Mutating a nanobody against a DUF4189 domain-containing protein

Target, a DUF4189 domain-containing protein from an Alphaproteobacteria bacterium: MIRITGFAAAAFLVSAATASADYGAIYFSQDTGAYGYSWNYRTQEAAEDAAYNECRRHRSRPRDCVMATWFRNACGALAVGDGNGWGASWGRTIREAERKALNTCRDYNNTGCRVEVSFCSDQ

Starting nanobody, numbered sequentially like the target: EVQLQASGGGLVQAGGSLRLSCAASGSIFRFYSVAWYRQSPGKERELVAKSSRGRKYYADSVKGRFTISNDAAKNTVDLQMNSLKPEDTAVYYCNAVRPLSPGADDDYEDVWGQGTQVTVSS

Co-folded model of the target and the binder:
């Protein structure tokens, strides 16, 4: 009676889990307070490159741009405090990312931590 | 696969200077941290200098003589070595670390490259 087809490949459909990944990143220069950020990229590497290059192109000409965070189908935040002390994180929502970034900034014993930028990878 | 390359080694007299560079096949600035290690014959590899998210660390034996820095124009992380001593003779390696997942504390790519020989003669 029943024919066993291969499971299956059809049942998989590879879930068309496909093409929708959106990446973002944030880079920060503590020396200058400059930052760069990126969203809506197809790969982590492209998002990182874009955010790094934006940080580097800031008119203050920062030389110390470093990765703050990257995220995929998620939201990221940068918190900056007095003396450009900082923290960054990501979360499933902007609020979660901001809370975690502020906590990270404070965990490094910075004062005056406040959110400088927050956004989601698909914005 | 990402690969690192350390360069800039050579022979120098005691008191001299050298500048080492660490490059990646992509951009070295995709990494959380970049570190310089060295290994002398018969000894274990030791950390010399490290830059992690902008924070710098130096081994006690090199403090004040060595400086780690970014070179954005060359896309490298450099180690400036001044006041070199014969005991600085070693193969120098760079190591870099990046996260494989967002925010993952335990999912890191730890990448090494070929070393560059530094020889300091008296």
């Amino acid at each position: 009676m029943i024919r066993i087809t291969g499971f299956a490949a059809a049942a998989f459909l590879v879930s068309a889990a496909t093409a929708s990944a959106d990446y973002g990143a944030i880079y920060f220069s503590q020396d200058t307070g400059a930052y760069g950020y990126s969203w809506n990229y197809r790969t982590q590497e492209a998002a990182e490159d874009a955010a790094y290059n934006e940080c580097r192109r800031h008119r203050s000409r920062p030389r110390d741009c470093v990765m703050a965070t990257w995220f995929r189908n998620a939201c990221g935040a940068l918190a900056v405090g007095d003396g450009n002390g900082w923290g960054a994180s990501w979360g499933r929502t902007i609020r979660e990312a901001e809370r975690k970034a502020l906590n990270t900034c404070r965990d490094y014993n910075n004062t005056g931590c406040r959110v400088e930028v927050s956004f989601c990878s698909d914005q | 696969e990402v690969q690192l390359q350390a360069s800039g080694g050579g022979l120098v007299q005691a008191g001299g200077s050298l500048r080492l560079s660490c490059a990646a096949s992509g951009s070295i600035f995709r990494f959380y941290s970049v570190a310089w290690y060295r290994q002398s014959p018969g000894k274990e590899r030791e950390l010399v200098a490290k830059s992690s998210r902008g924070r710098k660390y130096y081994a006690d034996s090199v403090k004040g003589r060595f400086t780690i820095s970014n070179d954005a124009a060359k896309n490298t992380v450099d180690l400036q070595m001044n006041s070199l001593k014969p005991e600085d003779t070693a193969v120098y390696y760079c190591n870099a670390v990046r996260p494989l997942s967002p925010g993952a504390d335990d999912d890191y790519e730890d990448v090494w490259g070929q070393g560059t020989q530094v020889t300091v003669s008296s």

All structures here were modeled, so every effect on binding is a prediction rather than a measurement.

The first mutant combined R53M and R55I in CDR2 with P99K in CDR3, and its predicted affinity was lower than that of the starting design. Binder R53 had rested against target W86 and R55 against target Y108, while P99 only grazed target Q44 and W70. The mutant had no reliable bound pose. Arginine can lay its flat, charged tip on an aromatic ring, so losing that arrangement may have hurt, but the effects of the three mutations could not be separated.

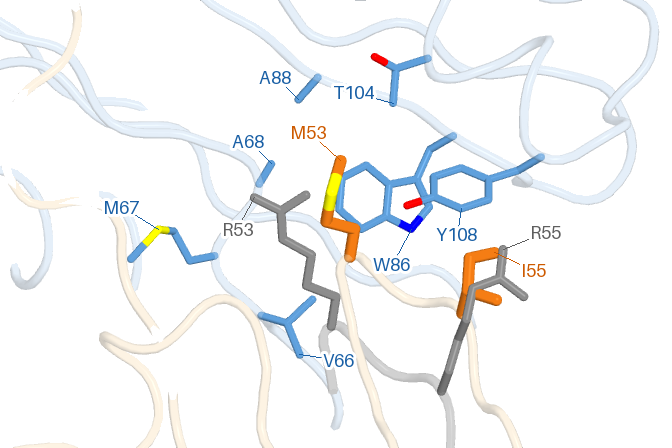
R53M and R55I near target W86 and Y108, with old side chains in gray, new ones in orange and target residues in blue. Only one of the repeated predictions is pictured each time, with dashes for its possible hydrogen bonds; the text goes by what most predictions agree on, which may be fewer bonds.

G54D alone, in CDR2, also gave lower predicted affinity. Binder G54 had just brushed V66 on a target strand, and with aspartate there the complex could not be modeled with confidence. A carboxylate is a poor neighbor for valine, and the loop may also have needed the backbone freedom of glycine.

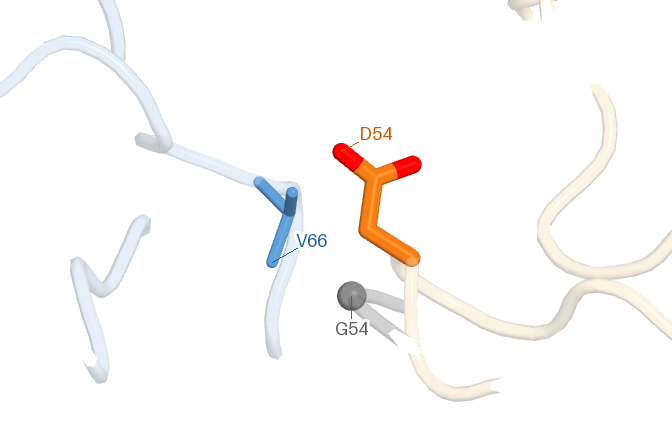
G54D beside target V66.

With R30K in CDR1 and Y57I in CDR2, predicted affinity was again lower. Binder R30 had lain against target E45 and E48 and formed salt bridges with E48 and D49, all on an acidic helix. Y57 had no consistent contact. No dependable pose emerged. Lysine keeps the charge but lacks arginine's broad hydrogen-bonding tip, a possible explanation, although Y57I could also have contributed.

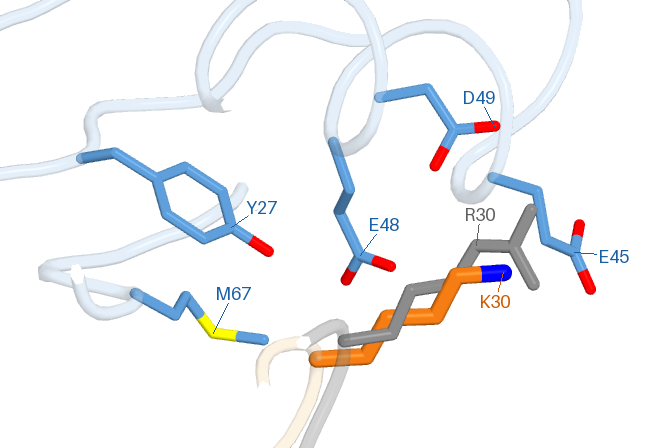
R30K with target E45, E48 and D49.

R30L, R98S and P102Y together lowered predicted affinity and left the binding mode unresolved. The first two removed binder arginines that had paired with the acidic helix, R30 with target E48 and D49, and CDR3's R98 with E48. Binder P102 had nestled against target W70, F71 and W90, with its backbone hydrogen bonded to W90. Either the lost charges or the larger ring in place of proline could have been responsible.

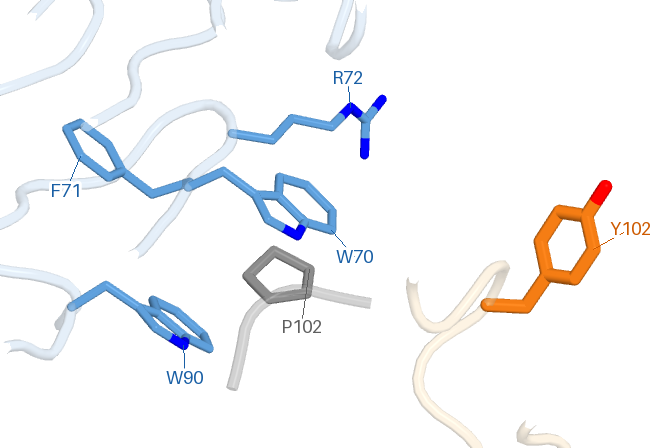
P102Y near target W70, F71, R72 and W90, with the mutant overlaid on the earlier design's pose.

Predicted affinity for R30G, Y32H and R55N was lower than for the running best, still the starting design. Glycine removed the side chain that had reached target E48 and D49. Histidine offered a smaller, more polar ring where CDR1's Y32 had leaned on target M67, and asparagine was much shorter than the arginine that had met target Y108. Any of these could have mattered, and the mutant could not be placed reliably.

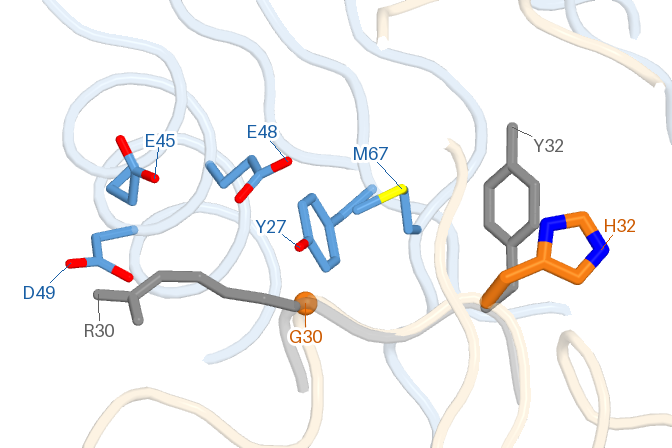
R30G and Y32H near target E48, D49 and M67, with the mutant superimposed on the earlier design's pose.

The single CDR3 mutation L100W had lower predicted affinity. Binder L100 had made only glancing contact with target W70. Tryptophan might in principle have stacked there, but no convincing complex formed. The old contact did not explain this, though such a large side chain may have been hard to accommodate.

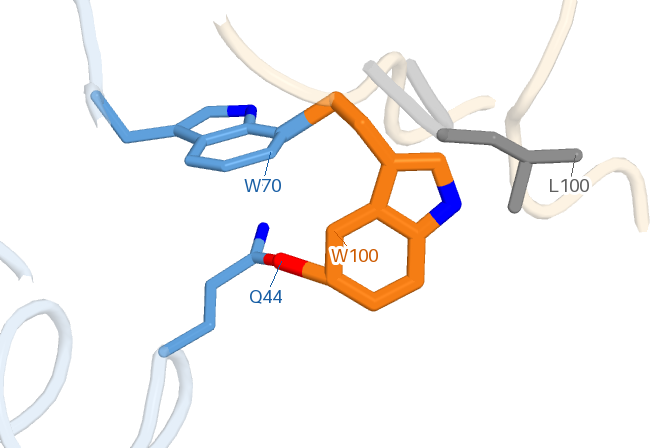
L100W near target Q44 and W70.

Pairing R30P with R53H gave lower predicted affinity too, with no trustworthy pose. Proline could not form binder R30's salt bridges to target E48 and D49, and it would have constrained the CDR1 backbone. Histidine shortened the side chain that had rested on target W86. Every mutant lacking R30 had so far fared poorly, though none had changed it alone.

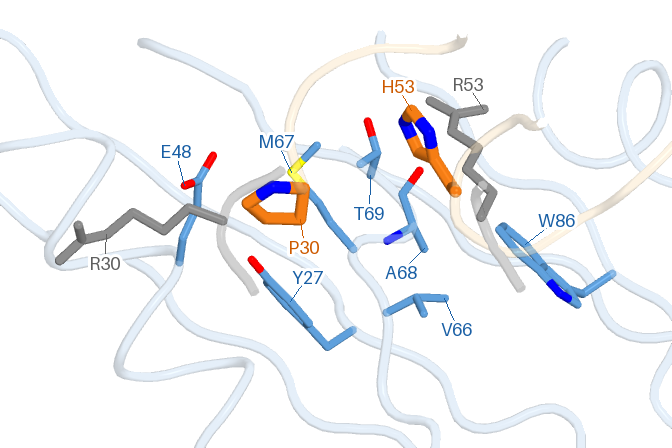
R30P and R53H with target residues including E48, M67 and W86.

For F29W in CDR1 with L100E in CDR3, predicted affinity was higher. Binder F29 had sat against target Y52 and hydrogen bonded through its backbone to target Y27. W29 kept both interactions, added packing against Y27 and made a hydrogen bond to target D49. Tryptophan plausibly suited this spot because it offers both a broad ring for the tyrosines and an NH for the aspartate. E100 only skimmed target W70, as leucine had, and binder R30 lost its salt bridge to target E48. The contacts pointed toward W29, but it was not tested alone. Both mutations were carried forward as the running best.

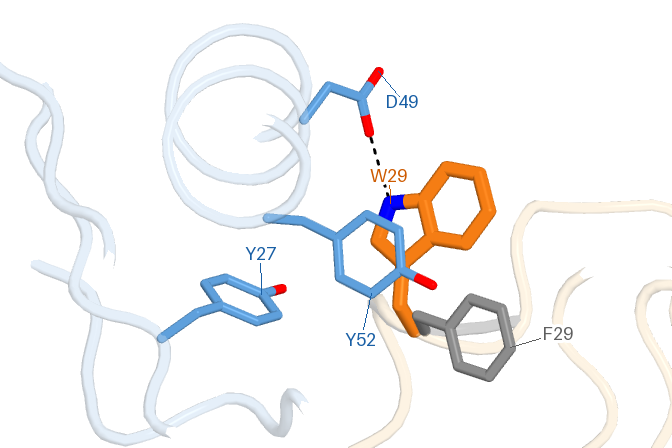
F29W among target Y27, D49 and Y52.

On that background, R55I by itself lowered predicted affinity. In the running best, binder R55 lay against target W86 and Y108 and hydrogen bonded to the W86 backbone. I55 made no lasting contact. Elsewhere, binder R30 regained its salt bridge to target E48, while R98 lost one to target E45. This suggested that hydrophobicity was not enough at position 55, and that arginine's reach and hydrogen-bond donors mattered.

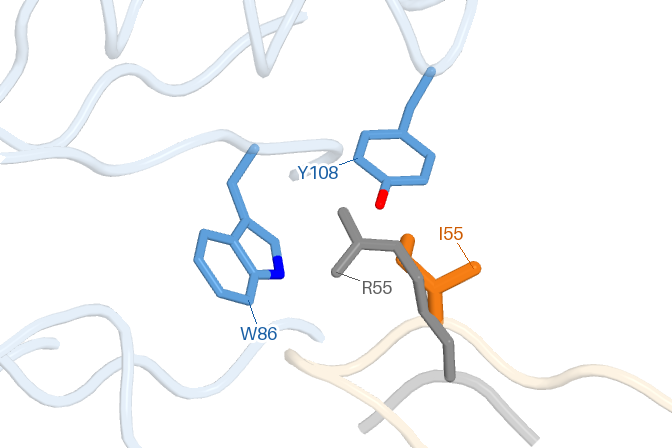
R55I beside target W86 and Y108.

K56I in CDR2 with P102D in CDR3 left predicted affinity about the same. Neither lysine nor isoleucine at 56 engaged the target consistently. Binder P102 had lain against target W70 and W90, whereas D102 had no stable partner, and the nanobody shifted its pose. The even result therefore did not show that proline was dispensable in the original arrangement. Neither mutation was kept.

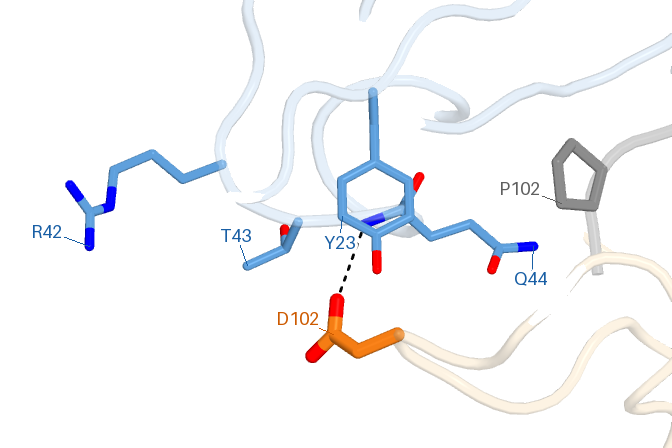
P102D near target Y23, R42, T43 and Q44, with the old binder overlaid on the new pose.

W29L with R53I had far lower predicted affinity, and no clear pose was found. Leucine lacked the ring that binder W29 had set against target Y27 and Y52, and the donor it had offered to D49. Isoleucine could not reproduce the hydrogen bond from binder R53 to the backbone of target A68. Both positions thus lost a polar group, which may have contributed to the drop.

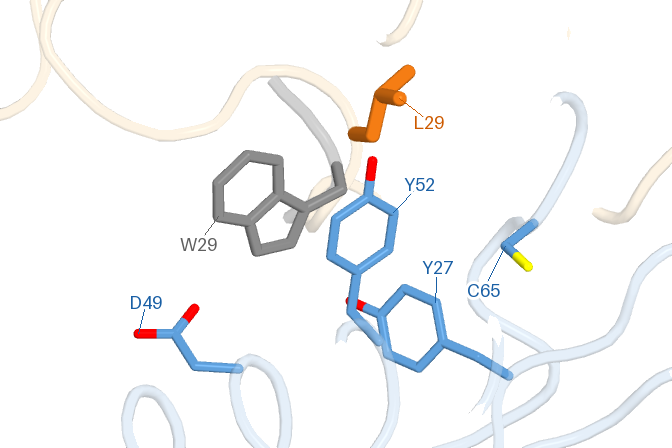
W29L with target Y27, D49, Y52 and C65.

Predicted affinity was also much lower with R55L and CDR3's G103K. Like isoleucine, leucine had no side-chain donor for the backbone of target W86. Lysine added bulk and charge where binder G103 had only skirted target W90. The complex was too uncertain to read new contacts from, and G103K may have added to the cost of losing R55.

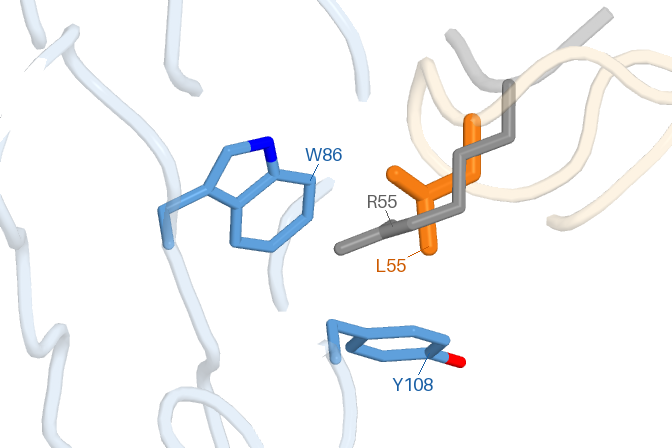
R55L next to target W86 and Y108.

The mutant carrying R30K and P99L came out far lower in predicted affinity, without a settled binding mode. Binder R30 had been lying against target E45 and forming a salt bridge with D49. P99 touched target Q44 and W70 only lightly, but its rigid ring may have helped shape CDR3. This was another hint that lysine could not stand in for R30, again confounded by a second mutation.

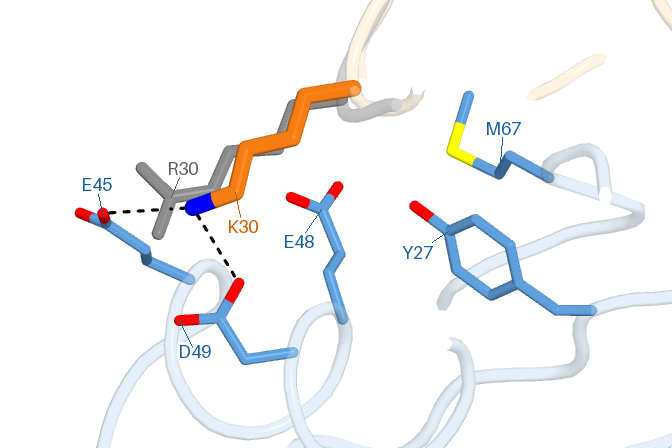
R30K near target E45, E48 and D49.

Combining W29L, R53Y and CDR3's S101D made predicted affinity much lower. Leucine again gave up what the indole had offered target Y27, D49 and Y52. Tyrosine put a stiff ring where binder R53 had reached the backbone of target A68, and aspartate brought a charge to a position that had grazed target W70. With no credible pose to inspect, the shared W29L was a reasonable suspect, though both mutants carrying it had also changed position 53.

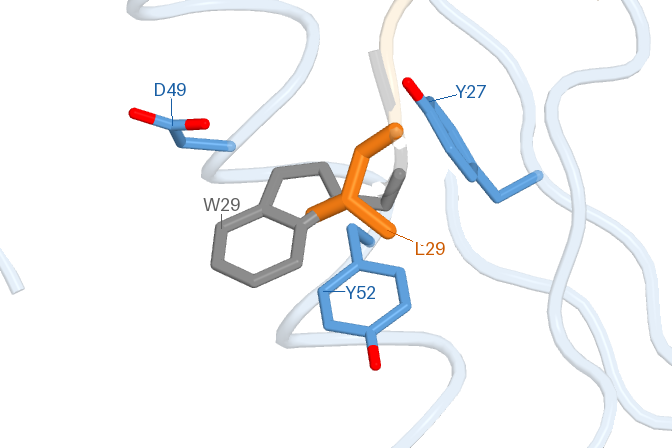
W29L against target Y27, D49 and Y52.

R53S, E100F and S101G together gave higher predicted affinity. Binder S53 still lay against target W86, and it hydrogen bonded to the backbone of target M67 where arginine had used that of A68. A small hydroxyl apparently suited this strand, so position 53 did not require a positive charge. F100 and G101 each brushed target Q44 as well as W70. Binder P99 gained a hydrogen bond from its backbone to Q44, while P102 lost its packing on W70. Removing a glutamate near the acidic helix may have helped, as may a more flexible loop, but no single mutation could be credited. All three joined the running best.

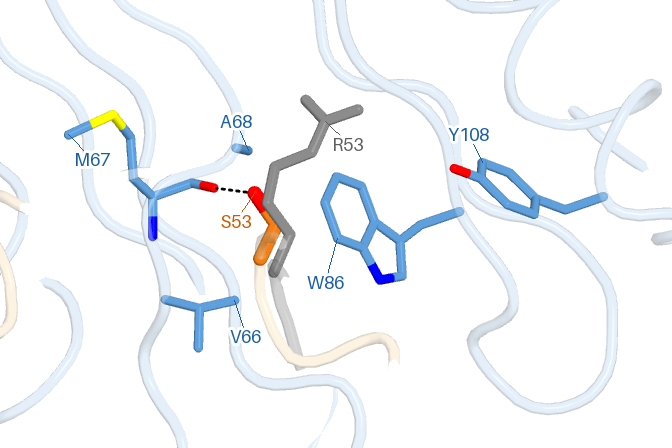
R53S with target V66, M67, A68, W86 and Y108.

With W29M, Y32R and R55Y, predicted affinity was far lower and the nanobody could not be positioned with confidence. Methionine could not supply binder W29's hydrogen bond to target D49. Arginine replaced the Y32 ring that had covered target M67. Tyrosine displaced R55, which by then packed against and hydrogen bonded to both target W86 and Y108. So much changed that the individual costs stayed unknown.

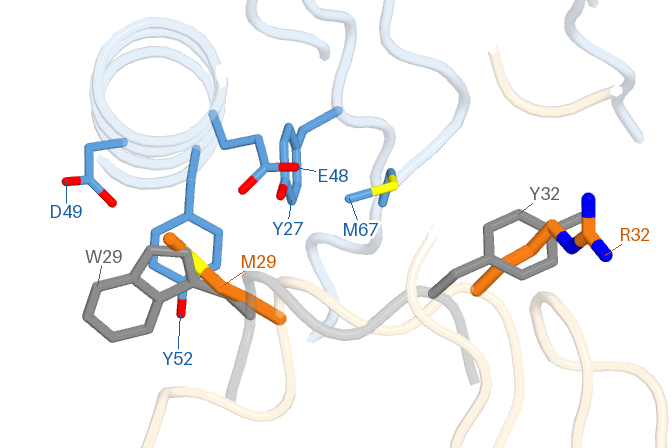
W29M and Y32R near target Y27, D49, Y52 and M67.

V97K alone, in CDR3, resulted in higher predicted affinity and became part of the running best. Neither valine nor lysine made a persistent contact with the target, and the only gain was binder P99 settling against target Q44. Direct contacts at 97 did not explain the result. Lysine may have adjusted the loop's shape or added longer-range attraction to the acidic helix.

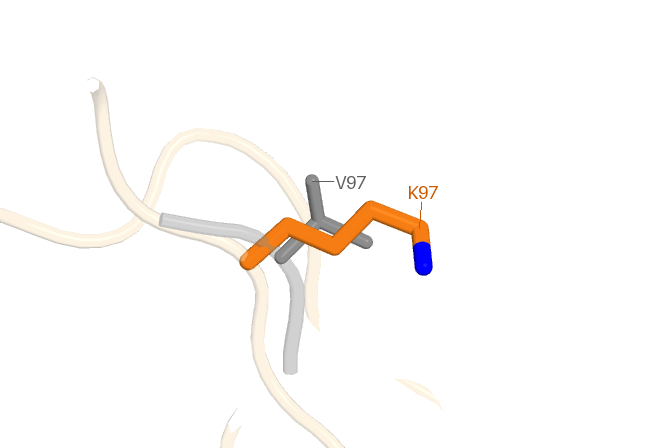
V97K, with no target residue close enough to be drawn.

Predicted affinity was essentially unchanged by D106T and D107L in CDR3. Binder T106 rested on target W90 as aspartate had, while L107 lost the faint contact D107 had made with target W70. Binder P99 no longer packed against target Q44, nor A104 against W70. Removing negative charge was evidently not a general route to improvement, and these mutations were not kept.

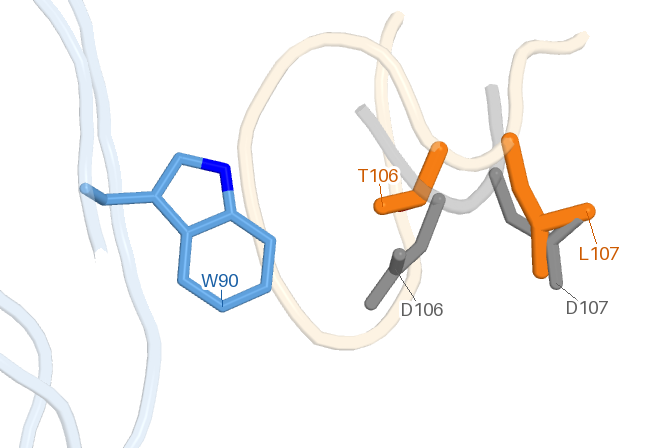
D106T and D107L near target W90.

The best design overall carried F29W, R53S, V97K, L100F and S101G. Its predicted affinity was far higher than that of the start, and its interface was modeled with confidence.

Its sequence: EVQLQASGGGLVQAGGSLRLSCAASGSIWRFYSVAWYRQSPGKERELVAKSSSGRKYYADSVKGRFTISNDAAKNTVDLQMNSLKPEDTAVYYCNAKRPFGPGADDDYEDVWGQGTQVTVSS

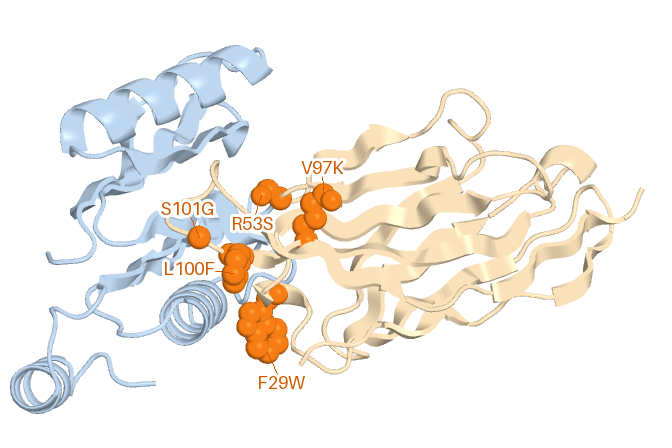
The whole final complex, with the target in pale blue, the binder in pale orange and side chains that differ from the start as orange spheres.

Taken together, the predictions favored tryptophan at binder position 29, to lie against target Y52 and hydrogen bond to D49 while its backbone bonded to Y27. They favored arginines facing the acidic helix, with binder R30 pairing with target E45 and D49 and R98 with E45. Along the target's strands, they favored the ring of binder Y32 on M67 and W70, and a small polar S53 at the M67 backbone and W86. Position 55 called for arginine's length and donors to engage target W86 and Y108.

In CDR3, the favored arrangement had binder P99 against target Q44, M67 and W70, backbone-to-backbone hydrogen bonds from P102 to target R72 and from A104 to W70, and D106 on W90, where threonine also fitted. Lysine was preferred to valine at 97 despite making no steady contact.

The clearest things to avoid, each predicted from a single mutation, were aspartate at 54, isoleucine at 55 and tryptophan at 100, although phenylalanine at 100 was accommodated. The predictions also argued against aliphatic side chains at 29 and against replacing R30 or Y32, but that evidence came only from combined mutations.